Student: A tyrosine sits on a loop of our target, the tRNA threonylcarbamoyladenosine biosynthesis protein TsaE from Thermaceae. How does this 63-residue minibinder meet it?

Target: MRLLLARTLGDLEDTRALAREVLSLLPLGARVALQGPLGAGKTTFVRFLAEALGFRGRVTSPSYTLIHTYPTPEGPLVHADLYRLQDPKALLPQLFAAQEEARLLLVEWGDPETLEASFLLRLIPQGEARRAELWQVGPGQEEGV

Starting binder: SLYEEAAEVLEVYLEGSIQAAKELIELIRDGADPEDIIDTMDDLAENIEQMVIFLRFFRKSLQ

In silico complex, binder last:
Amino acid sequence: MRLLLARTLGDLEDTRALAREVLSLLPLGARVALQGPLGAGKTTFVRFLAEALGFRGRVTSPSYTLIHTYPTPEGPLVHADLYRLQDPKALLPQLFAAQEEARLLLVEWGDPETLEASFLLRLIPQGEARRAELWQVGPGQEEGV
Amino acid sequence: SLYEEAAEVLEVYLEGSIQAAKELIELIRDGADPEDIIDTMDDLAENIEQMVIFLRFFRKSLQ
Repeated sequence: MRLLLARTLGDLEDTRALAREVLSLLPLGARVALQGPLGAGKTTFVRFLAEALGFRGRVTSPSYTLIHTYPTPEGPLVHADLYRLQDPKALLPQLFAAQEEARLLLVEWGDPETLEASFLLRLIPQGEARRAELWQVGPGQEEGV
Repeated sequence: SLYEEAAEVLEVYLEGSIQAAKELIELIRDGADPEDIIDTMDDLAENIEQMVIFLRFFRKSLQ
């Protein structure tokens, strides 16, 4: 894995700024694993990323489903939370089909290998702040124009 | 196993549908703000739609 970005997050505005920065690094249809303990700010990051894409509605953890889709002017943002599943393998065909037309797929509690994710965002508590790390996972595609 | 994994996915969808429906019923009975009722309706509807989509994928996996 290759580290693309690291930030210390002291407040919500830092997380908002992070989301805009991360969005600028994510290609169309990127699949991103989100990792960190409960309360680390994963869902808050998803909210600010959706906001950066122009979504104005409610963003919560998908409390009634495993998969939630937020319509944005730039295309759907697909948000999944795997916390309640011991093994997500049976869900993957549905999840990957949803991602085919998505601007982004963001998966909380996802393992990047299982998801075949190209990006990993880690939120690491550091006292009252957090360290955020964006990683590129696996070999990149061939260089193109 | 795939069967146990699929059963777990369905169980989570079912539990989500029941909770969303219960919340919606309470909001209607309480005369809640229409925006809150609509948001909960949309959550329930999306959960049911995702469960139908899951069933289609699982059905394909049995063929």

Tutor: Two binder helices contact that tyrosine, Y64, and the surrounding surface. Positions 2 to 23 lie in the first helix, and 35 to 57 in the second. Mutations are always the binder's, and the residues they touch are the target's. Every structure and outcome here is computed, not measured.

Student: Binder E5 forms a salt bridge with K89 but lies near acidic D87. Is E to A at position 5 deleterious?

Tutor: No, it is predicted to be advantageous, so this design becomes the parent for further mutations. Alanine still touches both residues. Removing repulsion from D87 probably outweighs losing the bridge.

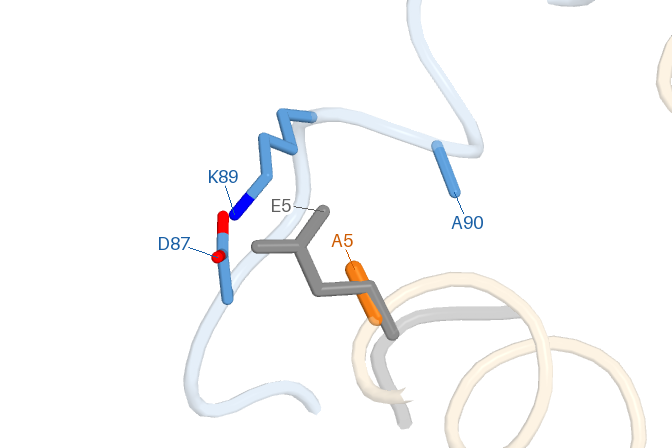
E to A at position 5, with the old side chain gray, the new one orange, and target D87, K89 and A90 blue. Here and below, any dashes link polar atoms that lie close in one sampled model; some don't hold up in repeat predictions, and the text doesn't count them.

Student: Next come A to F at 20, E to R at 35, Q to N at 50 and F to H at 57. A20 touches Y64, E35 has no steady partner, Q50 meets I67 and Q94, and F57 covers P93, Q94 and A97. Is this a gain-of-binding design?

Tutor: Yes, it gains predicted binding and becomes the parent. N50 hydrogen-bonds to the backbone of T65 and I67, F20 lies against Y64, H57 gives up A97, and R35 remains unpartnered. The backbone bonds and aromatic packing may help, though no mutation is isolated.

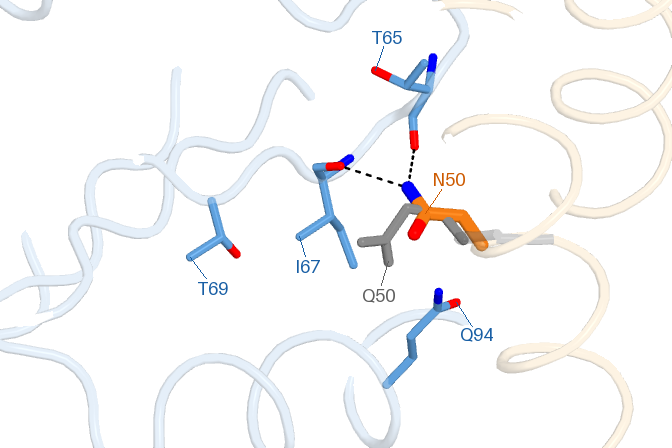
Q to N at 50, with target T65, I67 and Q94.

Student: L2 rests on A90. What is the verdict on L to Y at position 2?

Tutor: Neutral; modelled binding is flat, and the parent stays. Tyrosine also reaches K89, apparently to little benefit.

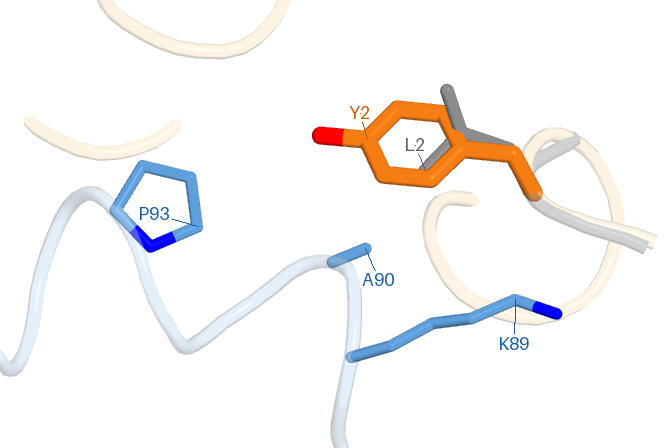
L to Y at 2, with target K89 and A90.

Student: Take E to N at 8, D to G at 39, E to D at 46 and F to Y at 54. The originals touch L85 through D87, R58, T65 and H68, and A90, respectively. Is binding kept, gained or lost?

Tutor: Likely reduced. N8 loses the bond to D87's backbone, G39 loses a salt bridge with R58, D46 only grazes H68, and Y54 shifts to Q94. These changes may add up.

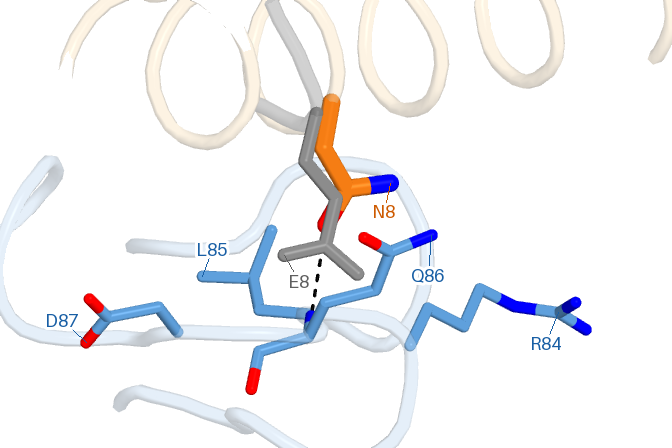
E to N at 8, with target L85, Q86 and D87.

Student: L2 touches A90, E15 touches Y64, D43 pairs with R58, and E46 meets T65 and H68. Do L to D at 2, E to P at 15, D to A at 43 and E to D at 46 improve on the parent?

Tutor: No, predicted binding declines sharply. D2 pairs with K89 and D46 bonds to H68, but P15 leaves Y64 and A43 leaves R58. Proline may also disrupt the helix.

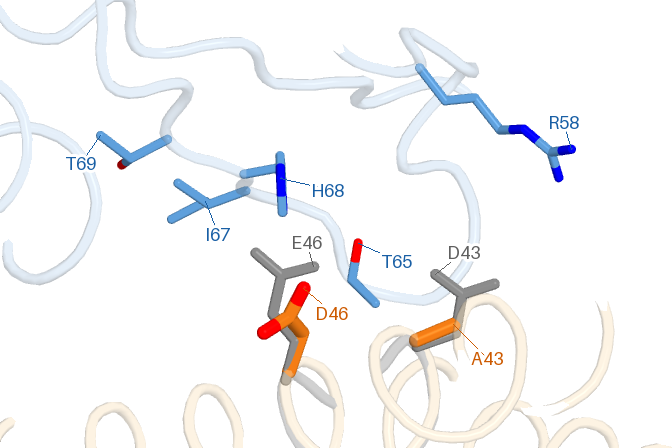
E to D at 46 and D to A at 43, with target R58, T65 and H68.

Student: Consider Q to K at 19, D to N at 39, E to I at 46 and N to V at 47. Q19 grazes Y64, D39 pairs with R58, and E46 and N47 hydrogen-bond to H68 and T65, respectively. Is this deleterious?

Tutor: No, it is computed to be advantageous and becomes the parent. K19 lies against Y64, N39 against R58, I46 against T65 and H68, and V47 against T65. Nonpolar side chains may suit that threonine's methyl group and cost less to strip of water, though the four mutations share the credit.

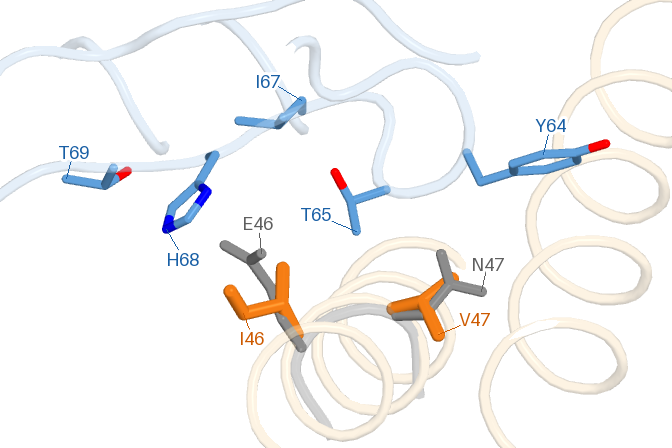
E to I at 46 and N to V at 47, with target T65 and H68.

Student: V9 touches L85 and L91; Y13 meets T65, L66 and Q94; I46 covers T65 and H68; H57 meets P93 and Q94. Do V to Y at 9, Y to I at 13, I to Y at 46 and H to V at 57 gain binding?

Tutor: No, the predicted loss is large. Y46 adds a bond to T69's backbone, but Y9 trades L85 for L66, I13 keeps only T65, and V57 only P93. A ring may fit poorly among the leucines, and Q94 loses partners.

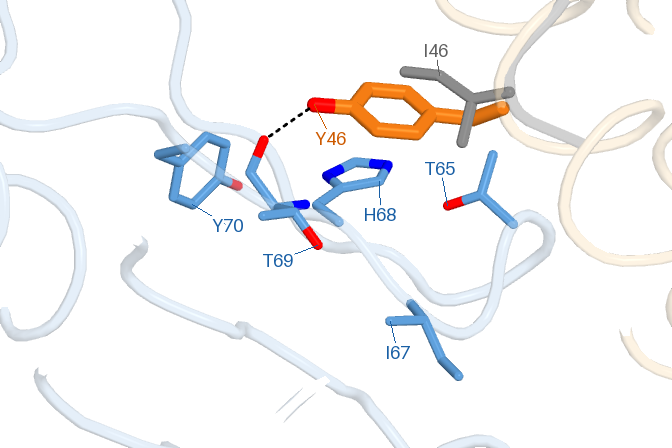
I to Y at 46, with target T65, H68 and T69.

Student: What verdict goes to A to T at 6, E to N at 8, Y to M at 13 and I to T at 46? A6 grazes A90, E8 bonds to the backbone of Q86 and D87, Y13 bonds to Q94, and I46 covers T65 and H68.

Tutor: Neutral in the prediction, so the parent stays. N8 loses D87, M13 keeps only L66, and T46 only T65. New packing elsewhere, including binder F54 on L91, may compensate.

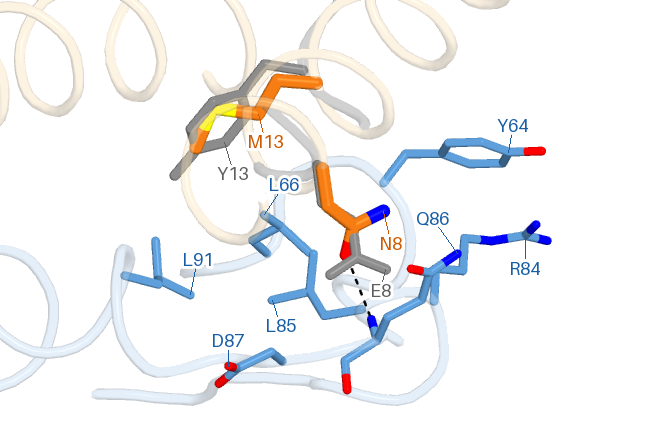
E to N at 8 and Y to M at 13, with target L66, Q86 and D87.

Student: K19 and F20 both touch Y64, while Y13 and I46 share T65. With Y to R at 13, K to G at 19, F to I at 20 and I to V at 46, does binding hold, rise or fall?

Tutor: It is expected to fall. R13 retains its predecessor's partners, as does V46, but G19 and I20 leave Y64. Uncovering that ring is a plausible cause, and glycine may loosen the helix.

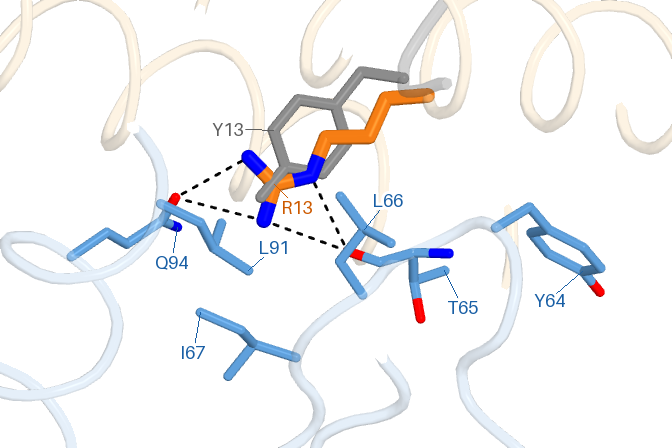
Y to R at 13, with target T65, L66 and Q94.

Student: Do V to M at 9, E to M at 15, D to K at 43 and I to L at 46 beat the parent? V9 meets L85 and L91, E15 meets Y64, D43 now just grazes T65, and I46 covers T65 and H68.

Tutor: No, modelled binding declines. M9 adds L66 and A90 while the others keep their partners, so the contacts don't explain it.

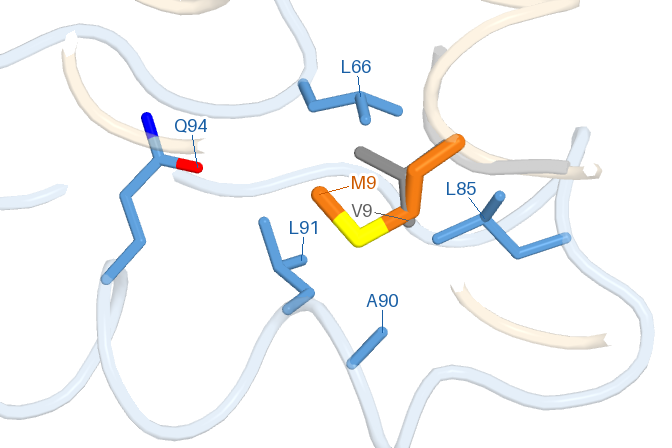
V to M at 9, with target L66, L85, A90 and L91.

Student: A5 touches D87 and K89, E8 bonds to Q86 and D87, Y13 to Q94, and N50 to T65, I67 and Q94. Are A to Q at 5, E to F at 8, Y to F at 13 and N to T at 50 deleterious?

Tutor: Yes, severely so in the prediction. Q5 bonds to D87, but F8 and F13 lose their side-chain hydrogen bonds, and T50 loses T65. The combined loss probably matters.

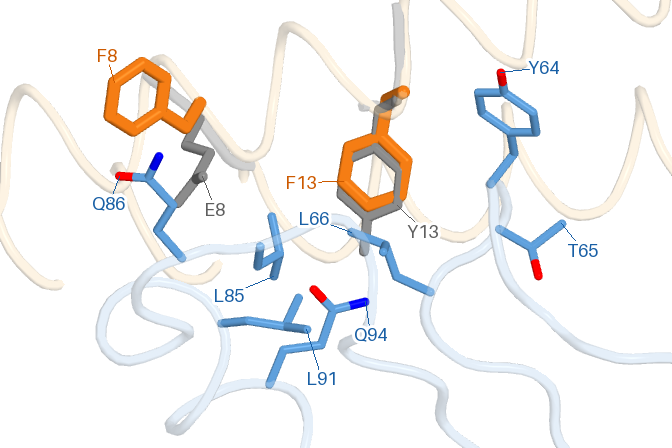
Y to F at 13 and E to F at 8, with target L66, L85 and Q94.

Student: K19 lies against Y64. Does K to I at position 19 count as a gain?

Tutor: No, it is predicted to be neutral, and K19 stays. Isoleucine also touches Y64, suggesting that the charge is dispensable.

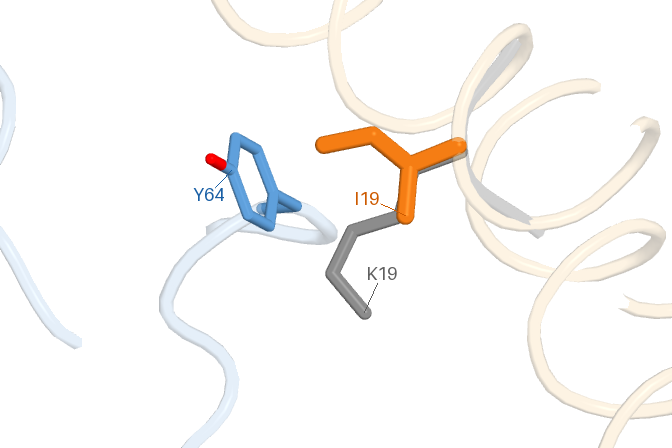
K to I at 19, with target Y64.

Student: How would you judge A to I at 5, E to D at 8, V to I at 9 and F to G at 54? The originals all touch the stretch from L85 to L91.

Tutor: Very unfavourable; computed binding drops. I5 and I9 shift toward A90, I9 leaves both leucines, D8 keeps only Q86, and G54 leaves A90. Lost hydrophobic packing is a likely cause.

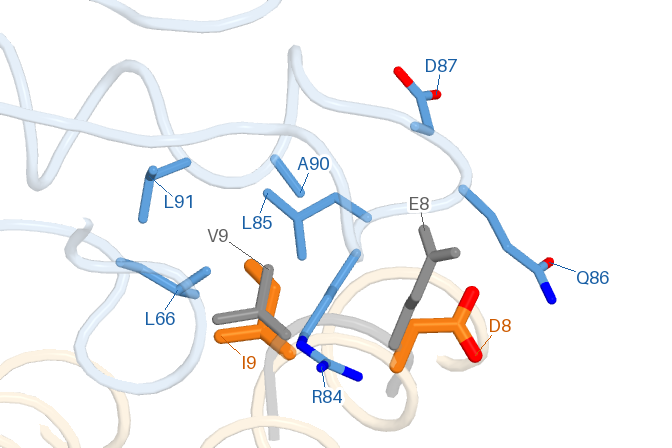
E to D at 8 and V to I at 9, with target L85, Q86, A90 and L91.

Student: L2 touches K89 and A90, E15 touches Y64, D43 grazes T65, and F54 touches A90. Do L to D at 2, E to D at 15, D to M at 43 and F to V at 54 keep, gain or lose binding?

Tutor: They are expected to lose a great deal. D15 retains Y64 and M43 makes only glancing contacts, while D2 and V54 abandon A90. Again, stripping hydrophobic cover from this target helix may be responsible.

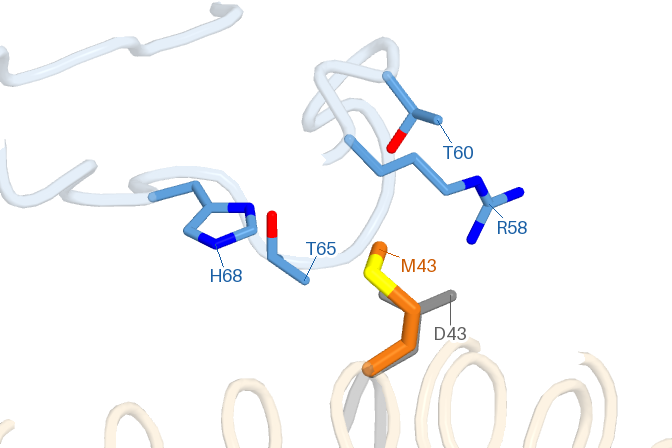
D to M at 43, with target T60, T65 and H68.

Student: Is the parent improved by A to H at 5, V to R at 9, N to E at 39 and I to L at 53? A5 meets D87 and K89, V9 meets L85 and L91, N39 meets R58, and I53 meets Q94.

Tutor: No, predicted binding declines steeply. H5 bonds to D87 and E39 to R58, but R9 turns to Q94, which loses binder Y13's bond and position 53's packing. The leucine patch probably disfavours a charge.

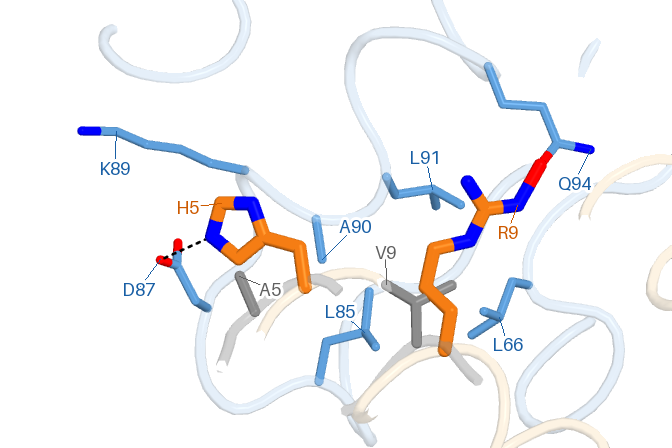
V to R at 9 and A to H at 5, with target L85, D87, L91 and Q94.

Student: E8 bonds to the backbone of Q86 and D87. Is E to D at position 8 deleterious alone?

Tutor: No, it is modelled as neutral, and the parent stays. The shorter D8 merely brushes L85, so those bonds seem dispensable by themselves.

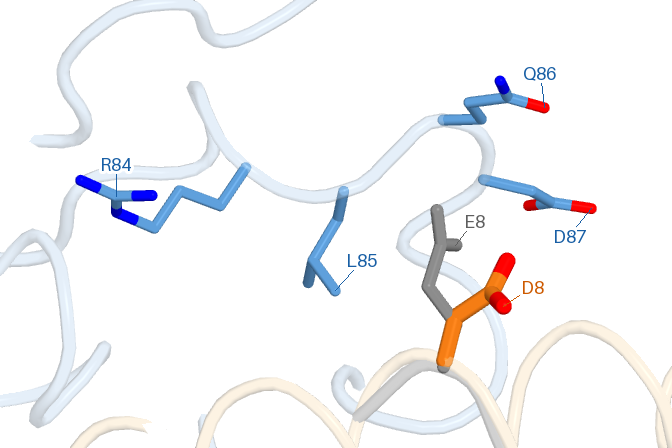
E to D at 8, with target L85, Q86 and D87.

Student: V12 touches Y64, L66 and R84, E15 touches Y64, D43 grazes T65, and I46 covers T65 and H68. Do V to I at 12, E to Q at 15, D to S at 43 and I to M at 46 bring a gain?

Tutor: No, the design loses predicted binding. All four keep their partners and I12 adds L85, but binder F20 comes off Y64, which may explain the loss.

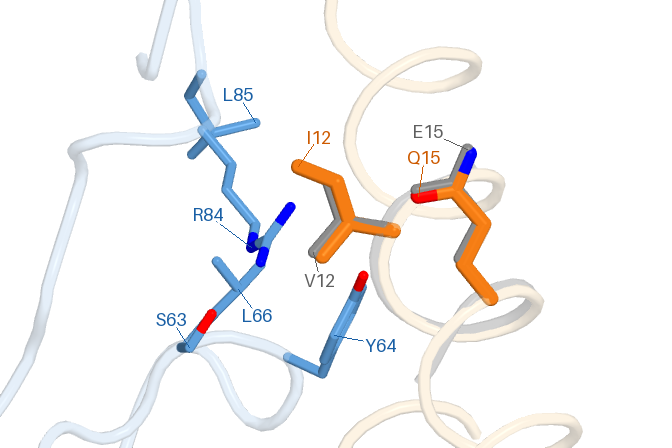
V to I at 12 and E to Q at 15, with target Y64, L66, R84 and L85.

Student: Which design is best overall?

Tutor: The parent carrying A5, K19, F20, R35, N39, I46, V47, N50 and H57. It is predicted to bind far better than the start, with a confidently modelled interface.

Final binder: SLYEAAAEVLEVYLEGSIKFAKELIELIRDGADPRDIINTMDDLAIVIENMVIFLRHFRKSLQ

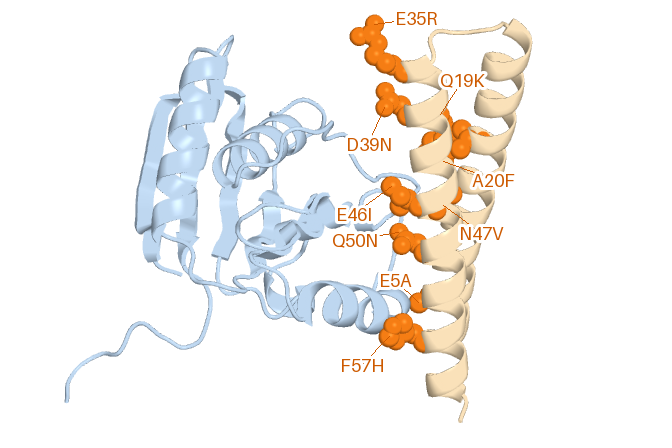
The final complex, with the target pale blue, the binder pale orange, and side chains that differ from the start as orange spheres.

Student: What does this target want from a binder?

Tutor: The predictions favour covering target Y64 with binder V12, F20 and their neighbours, and placing compact V9 against L85 and L91. They favour small, uncharged A5 beside D87, and hydrophobic L2 and F54 over A90. Nonpolar I46 and V47 suit the surface around T65, N50 bonds to the target backbone, and Y13, I53 and H57 engage Q94. Positions 8 and 19 allow some variation.

Avoid an acid at 5, bulk or charge at 9, proline within the helix, and shrinking 20 or 54. Apart from the first, those warnings are inferred from mutations made in combination.